# Shaping a minibinder against a FeoA-like domain

Our target is a bacterial ferrous iron transporter FeoA-like domain-containing protein: MKINEFDVGDLCIFKGYHHKNDYAMNLSSIGLLPGTLCKVLAYSPFKDMLQIEFRGNCVALRQKEVDGLVFEDYQL

Our starting binder has 74 residues: PAARAAALASLSPEEREAFVRNLRWLGEERREGPIFLPFGSEEDALRYIEVHEAEGLEGLELRFDPERMILVFQ

Structure prediction before any mutation:
């Protein structure tokens, strides 16, 4: 699933990316690795950005850059 | 200053408006800790830095970490 398919408050697991690029590599350097649990915190008013939390960090993502990232529903 | 003017000039009016709107939103979405905004390139990060500086967004402190290629907002 893409991150924009989740609602505020949803939990998801980062699974990887379809296309390796410098953006994805930089995300890995701040701790977004396959298997990382994420929580959707907020969407910007025009939904061109969102904020997620992982590993205790709040990270803002631009929708145009995260299209290649793959997420999965977190099931308890 | 010339590099900063070039970074701003590289944005369409629509892109600049979106940057300003999103920077203001980041300042309004107060968190207990900093907000990290990653980039794929320093050029793209500079556009955000220059818009933040040009717009005089008080109350939103900005730091660039070029080693991790992130902007840190507080």
């Amino acid at each position: 699933m893409k991150i924009n398919e989740f609602d505020v408050g949803d939990l998801c697991i980062f699974k990887g990316y379809h296309h390796k690029n410098d953006y994805a590599m930089n995300l890995s350097s701040i701790g977004l690795l396959p298997g990382t649990l994420c929580k959707v915190l907020a969407y910007s008013p025009f939904k061109d950005m969102l904020q997620i939390e992982f590993r205790g960090n709040c990270v803002a993502l631009r929708q145009k850059e995260v299209d290649g990232l793959v997420f999965e529903d977190y099931q308890l | 200053p010339a590099a900063r003017a070039a970074a701003l000039a590289s944005l369409s009016p629509e892109e600049r408006e979106a940057f300003v709107r999103n920077l203001r939103w980041l300042g309004e979405e107060r968190r207990e800790g900093p907000i990290f905004l990653p980039f794929g390139s320093e050029e793209d990060a500079l556009r955000y830095i220059e818009v933040h500086e040009a717009e005089g967004l008080e109350g939103l402190e900005l730091r660039f970490d070029p080693e991790r290629m992130i902007l840190v907002f507080q």

At the site, the binder's first strand pairs with the target strand running from Asn57 to Arg62. Its second helix lies against the target's Ala42 to Gln51, while its loops reach the target helix bearing Tyr23, Asn26 and Ile30. The complexes are models, so every binding outcome is a prediction, not a measurement.

Each trial changes the parent sequence, our best binder so far.

## Tyrosine in place of Phe36, leucine in place of Met69, isoleucine in place of Leu71

Phe36 pairs with the target strand and touches its Asn57 and Val59. Met69 grazes target Asn26; Leu71 has no steady contact.

For this binder, the changes are predicted to be about binding-neutral. The similar side chains preserve these contacts, and we keep the parent.

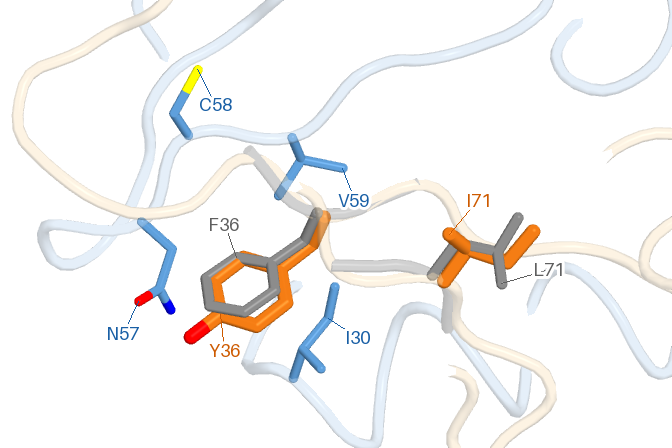
Tyr36 and Ile71 are shown with target Ile30, Asn57, Cys58 and Val59, with old side chains gray, new ones orange and the target blue. Only one of the repeated predictions is pictured each time, with dashes for its possible hydrogen bonds; the text counts only contacts that most of the models share.

## Glutamine in place of Glu29, alanine in place of Arg47, leucine in place of Met69

Glu29 brushes target Ala42 and Gln51, Met69 brushes target Asn26, and Arg47 holds nothing steadily.

The predicted binding call is a gain, giving us a new parent. The changed positions stay peripheral, but binder Gly40 gains a backbone hydrogen bond to target Glu65 and Leu26 meets target Met49, while Arg31 lets go. The benefit may be indirect.

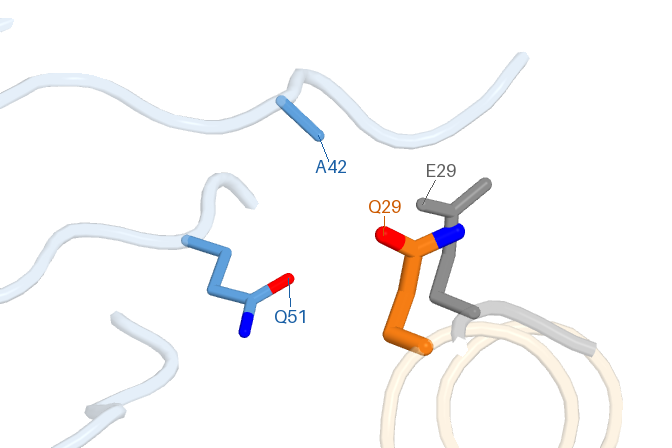
Gln29 replaces glutamate near target Ala42 and Gln51.

## Leucine in place of Ile35, tyrosine in place of Phe39, methionine in place of Leu69

Ile35 rests on target Cys58. Phe39 lies against target Arg62, its backbone bonding to target Asn26, which Leu69 skims.

After these changes, predicted affinity is far lower. Leu35 and Met69 touch more, but Tyr39 leaves Arg62, and binder Asp44 loses its salt bridge to target Lys64. Disturbing this charged patch may outweigh the added packing.

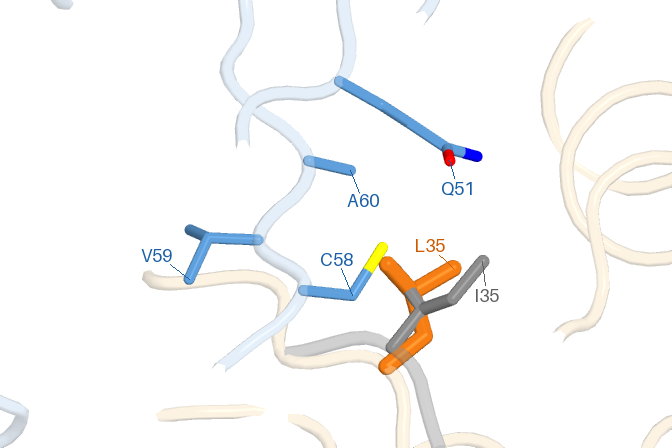
Leu35 replaces isoleucine beside target Gln51, Cys58, Val59 and Ala60.

## Tryptophan in place of Asp44, histidine in place of Glu67, tryptophan in place of Ile70

Asp44, in the third helix, forms salt bridges with target Arg62 and Lys64. Ile70 touches target Ile30; Glu67 has no steady partner.

Here the changes are predicted to hinder binding severely. Trp70 still reaches Ile30, but uncharged Trp44 cannot form salt bridges, which likely explains much of the loss.

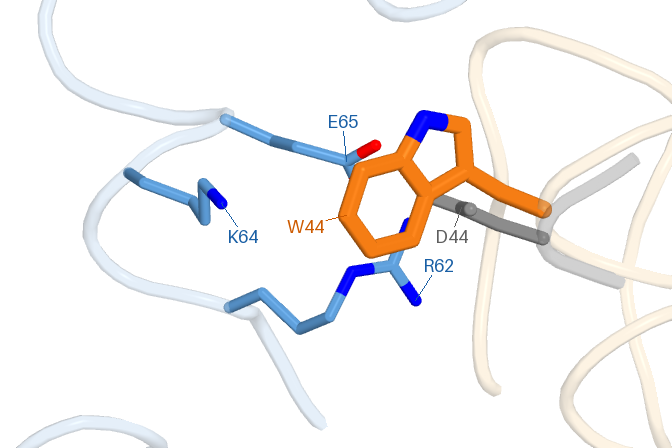
Trp44 replaces aspartate near target Arg62, Lys64 and Glu65.

## Tyrosine in place of Phe36, lysine in place of Pro38, tyrosine in place of Phe39

Phe36 touches target Asn57, Pro38 nestles against target Tyr23, Leu27 and Val59, and Phe39 holds target Asn26 and Arg62.

The computed call is a large loss. Lys38 reaches more residues but brings charge into a largely nonpolar patch, and Tyr39 loses both holds. Either could be costly.

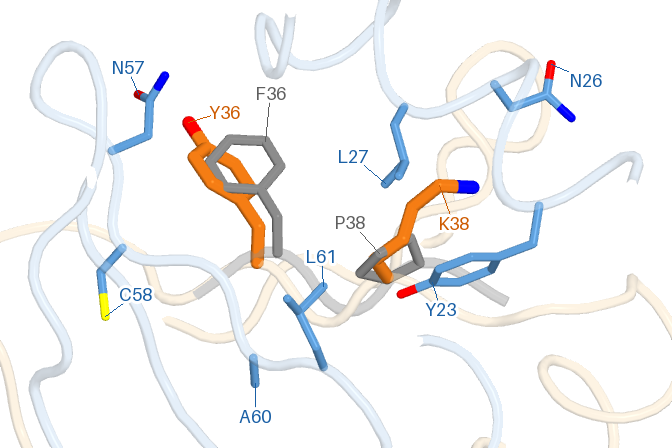
Lys38 and Tyr36 appear with target Tyr23, Asn26, Leu27, Asn57, Cys58, Ala60 and Leu61.

## Tyrosine in place of Phe36, arginine in place of Glu43, alanine in place of Glu50

Phe36 contacts the target strand at Asn57; neither third-helix glutamate steadily touches the target.

After these changes, modelled affinity is higher, and we carry them forward. Tyr36 adds contact with target Val59. Since it brought no gain in the opening trial's combination, removing negative charge may matter too.

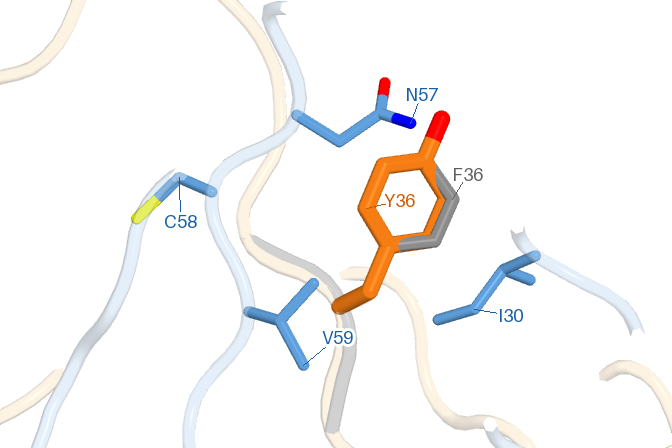
Tyr36 replaces phenylalanine near target Ile30, Asn57, Cys58 and Val59.

## Methionine in place of Trp25, methionine in place of Ile35, aspartate in place of Gly40

Trp25 covers target Ala42 through Pro45, Met49 and Leu50. Ile35 touches target Cys58, and Gly40 bonds to target Glu65.

This combination is predicted to hinder binding. Met25 covers less than the broad ring does, and Asp40 puts negative charge beside Glu65. Both plausibly contribute.

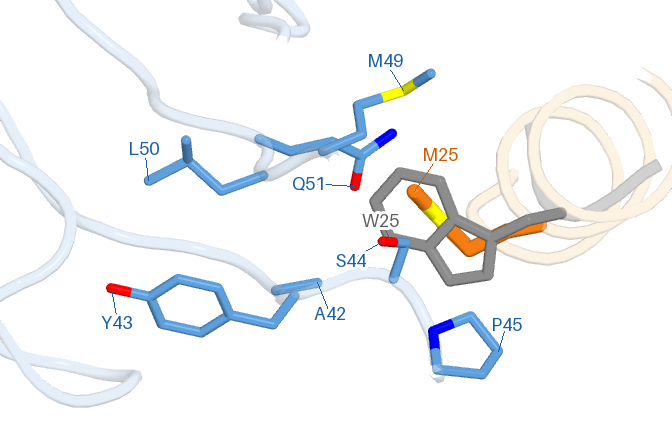
Met25 replaces tryptophan amid target Ala42 through Pro45 and Met49 through Gln51.

## Lysine in place of Arg31, tyrosine in place of Phe39, valine in place of Leu69

Arg31 has no steady contact now, Phe39 leans on target Arg62, and Leu69 grazes target Asn26.

The predicted call is a heavy loss. Lys31 and Val69 find target Cys58 and Ile30, but Tyr39 again leaves Arg62, and neighboring binder Leu37 and Gly40 lose contacts. This loop may need phenylalanine's exact shape.

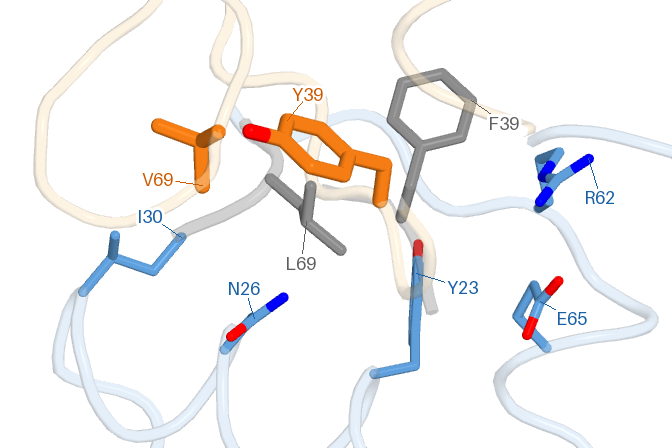
Tyr39 and Val69 appear with target Tyr23, Asn26, Ile30, Arg62 and Glu65.

## Isoleucine in place of Ala18, methionine in place of Arg21, tryptophan in place of Phe39

In the second helix, Ala18 brushes target Asp48, while Arg21 forms a salt bridge with it. Phe39 holds target Asn26 and Arg62.

Afterward, predicted affinity is much lower. Ile18 and Met21 touch target Phe46, and Trp39 keeps the old contacts, but the salt bridge disappears. That, or the larger ring, could be responsible.

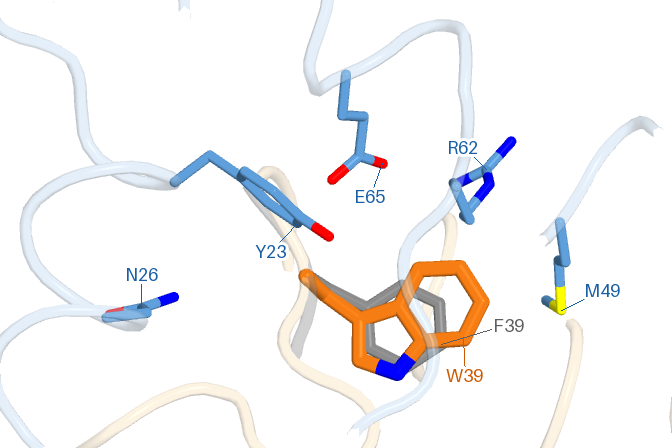
Trp39 replaces phenylalanine among target Tyr23, Asn26, Met49, Arg62 and Glu65.

## Valine in place of Ala18, glutamine in place of Pro34, valine in place of Ile35

Ala18 skims target Asp48; Pro34 skims target Cys58, where Ile35 rests.

For this binder, the changes are expected to hinder binding. Their own contacts persist, but binder Arg21 loses its bridge to Asp48. Removing proline may also loosen the loop entering the strand.

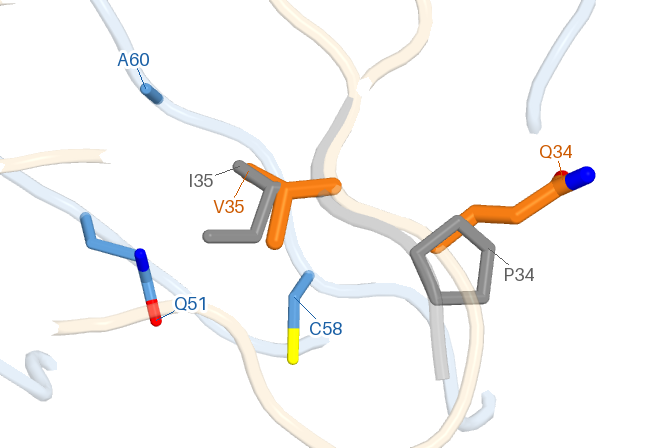
Val35 and Gln34 appear with target Gln51, Cys58 and Ala60.

## Asparagine in place of Pro1, arginine in place of Glu32, isoleucine in place of Leu71

None of these binder residues steadily touches the target.

The computed call is a gain, and this becomes the parent sequence. The replacements make no steady contact either, though binder Tyr36 now reaches target Ile30. Contacts alone say little about why this helps.

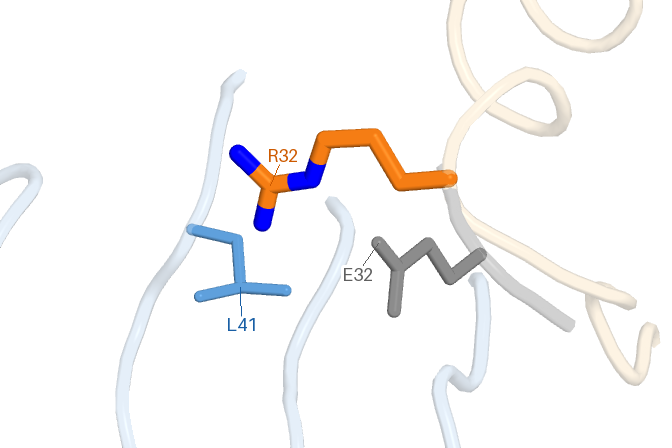
Arg32 replaces glutamate, shown with target Leu41.

## Aspartate in place of Phe19, asparagine in place of Gly40, tryptophan in place of Asp44

Phe19 grazes target Arg62, Gly40 bonds to target Glu65, and Asp44 bridges target Arg62 and Lys64.

After these changes, predicted affinity is far lower. Trp44 touches Arg62 without the salt bridges, and Asn40 loses the backbone bond. Packing seems a poor substitute for these polar links.

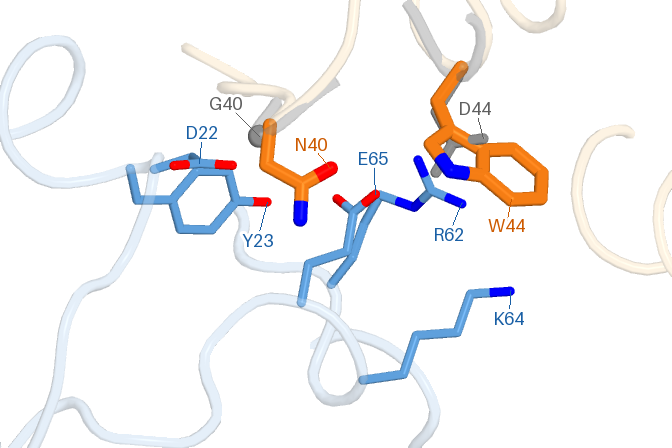
Trp44 and Asn40 appear with target Asp22, Tyr23, Arg62, Lys64 and Glu65.

## Serine in place of Gly40, methionine in place of Tyr48, glutamate in place of Arg68

Gly40 bonds to target Glu65, Tyr48 touches target Arg62, and Arg68 meets target Asn26 and Ser29.

These changes are predicted to be roughly binding-neutral, so the parent stays. Ser40 and Glu68 add hydrogen bonds to Glu65 and Ser29, while Met48 leaves Arg62 and binder Phe39 loses its bond to Asn26. The effects may cancel.

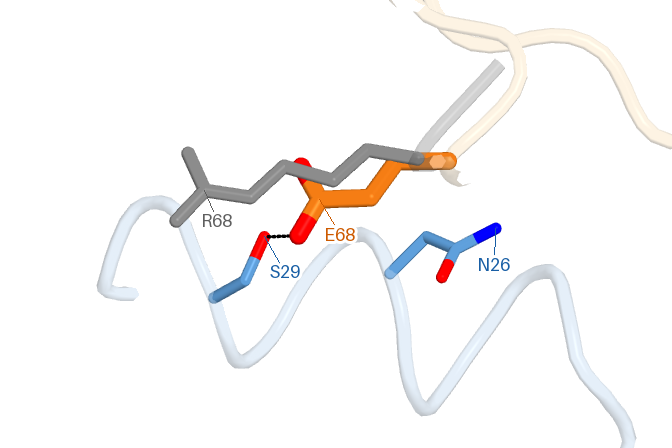
Glu68 replaces arginine beside target Asn26 and Ser29.

## Valine in place of Phe19, alanine in place of Gly40, tryptophan in place of Tyr48

Phe19 brushes target Arg62, Tyr48 rests against it, and Gly40 bonds to target Glu65.

The modelled call is essentially no change, and we keep the parent. Ala40 preserves the bond, while Trp48 keeps Arg62 and adds target Met49. Both positions apparently have some room.

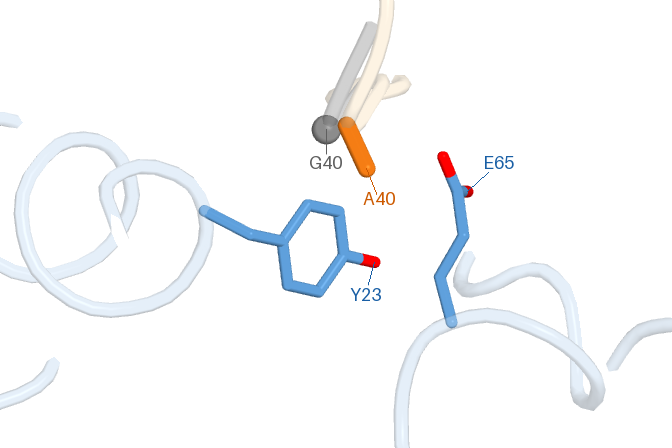
Ala40 replaces glycine beside target Tyr23 and Glu65.

## Leucine in place of Ile35, threonine in place of Tyr36, arginine in place of Phe39

Ile35 and Tyr36 lie along the target strand at Cys58; Phe39 holds target Asn26 and Arg62.

Afterward, computed affinity is much lower. The binder shifts: Thr36 loses the backbone pairing with Cys58, and Arg39 bonds to target Asp22 instead. The aromatic rings probably help keep the strand aligned.

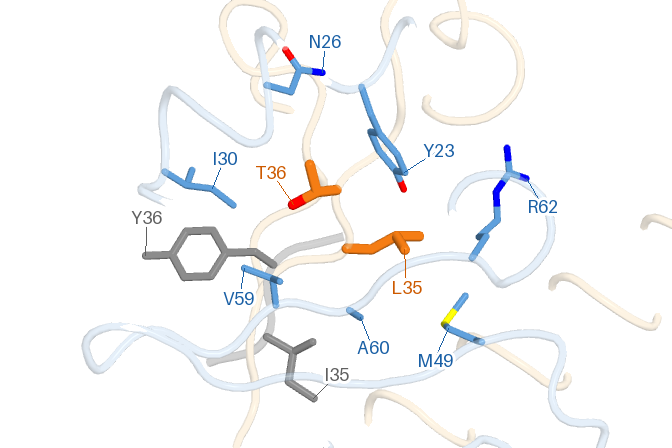
Thr36 and Leu35, with the old binder overlaid on the new pose, appear with target Tyr23, Asn26, Ile30, Met49, Val59, Ala60 and Arg62.

## Lysine in place of Arg32, glutamine in place of Phe39, tyrosine in place of Leu69

Arg32 has no steady partner, Phe39 lies on target Arg62, and Leu69 skims target Asn26.

This set is predicted to hinder binding greatly. Gln39 hydrogen-bonds to Arg62, and the other replacements remain peripheral. A polar link apparently cannot replace phenylalanine's fit.

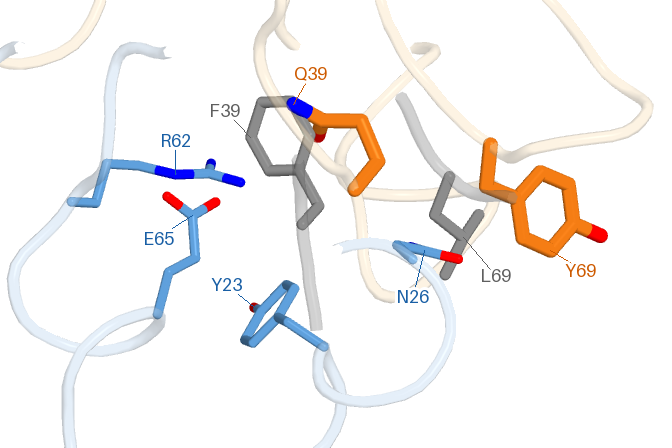
Gln39 and Tyr69 appear with target Tyr23, Asn26, Arg62 and Glu65.

## Threonine in place of Asn22, glutamine in place of Tyr36, glutamate in place of Tyr48

Asn22 hydrogen-bonds to target Asp48, Tyr36 covers target Ile30, Asn57 and Val59, and Tyr48 touches target Arg62.

The predicted call is a loss. Thr22 and Glu48 both bond to Arg62, but the Asp48 bond goes, Gln36 leaves Ile30, and binder Phe39 leaves Arg62. The new polar links may not repay those losses.

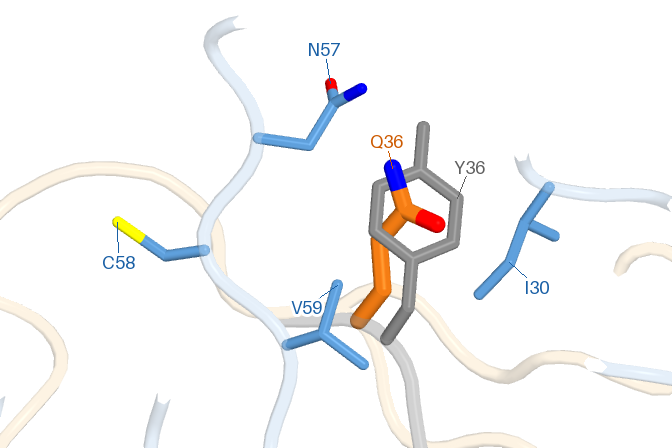
Gln36 replaces tyrosine near target Ile30, Asn57, Cys58 and Val59.

## The resulting design

Our best design comes from the trial introducing Asn1, Arg32 and Ile71: NAARAAALASLSPEEREAFVRNLRWLGEQRRRGPIYLPFGSERDALAYIAVHEAEGLEGLELRFDPERLIIVFQ

It also carries Gln29, Tyr36, Arg43, Ala47, Ala50 and Leu69. It is predicted to bind far better than the start, with a confidently modelled interface.

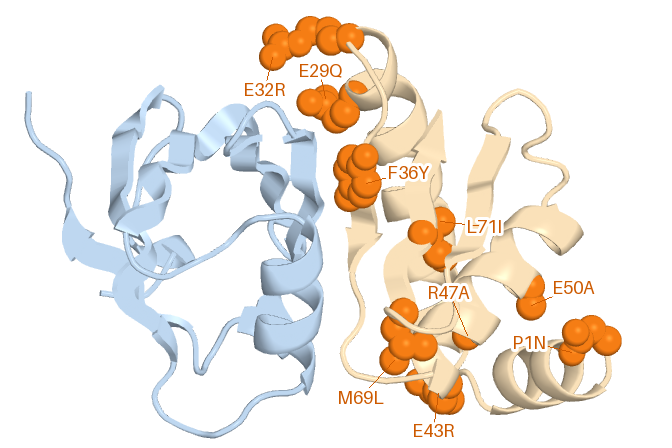
The final complex shows the target in pale blue, the binder in pale orange and changed side chains as orange spheres.

## What this target wants

Because the changes come in groups, individual preferences are inferences. The predictions favor a binder strand paired with target Cys58 and Ala60, carrying isoleucine at 35, an aromatic ring at 36 and proline at 38. They favor phenylalanine at 39, since every trial replacing it fares far worse, and a small, uncharged residue at 40.

On either side, they favor Trp25 across the target's Ala42 to Pro45, Arg21 and Asn22 facing target Asp48, and Asp44 facing target Arg62 and Lys64. Avoid breaking those salt bridges, placing an acid at 40 beside target Glu65, or trading aromatic packing for polar links. The predicted gains come with this core preserved and its surroundings adjusted, each time with less glutamate.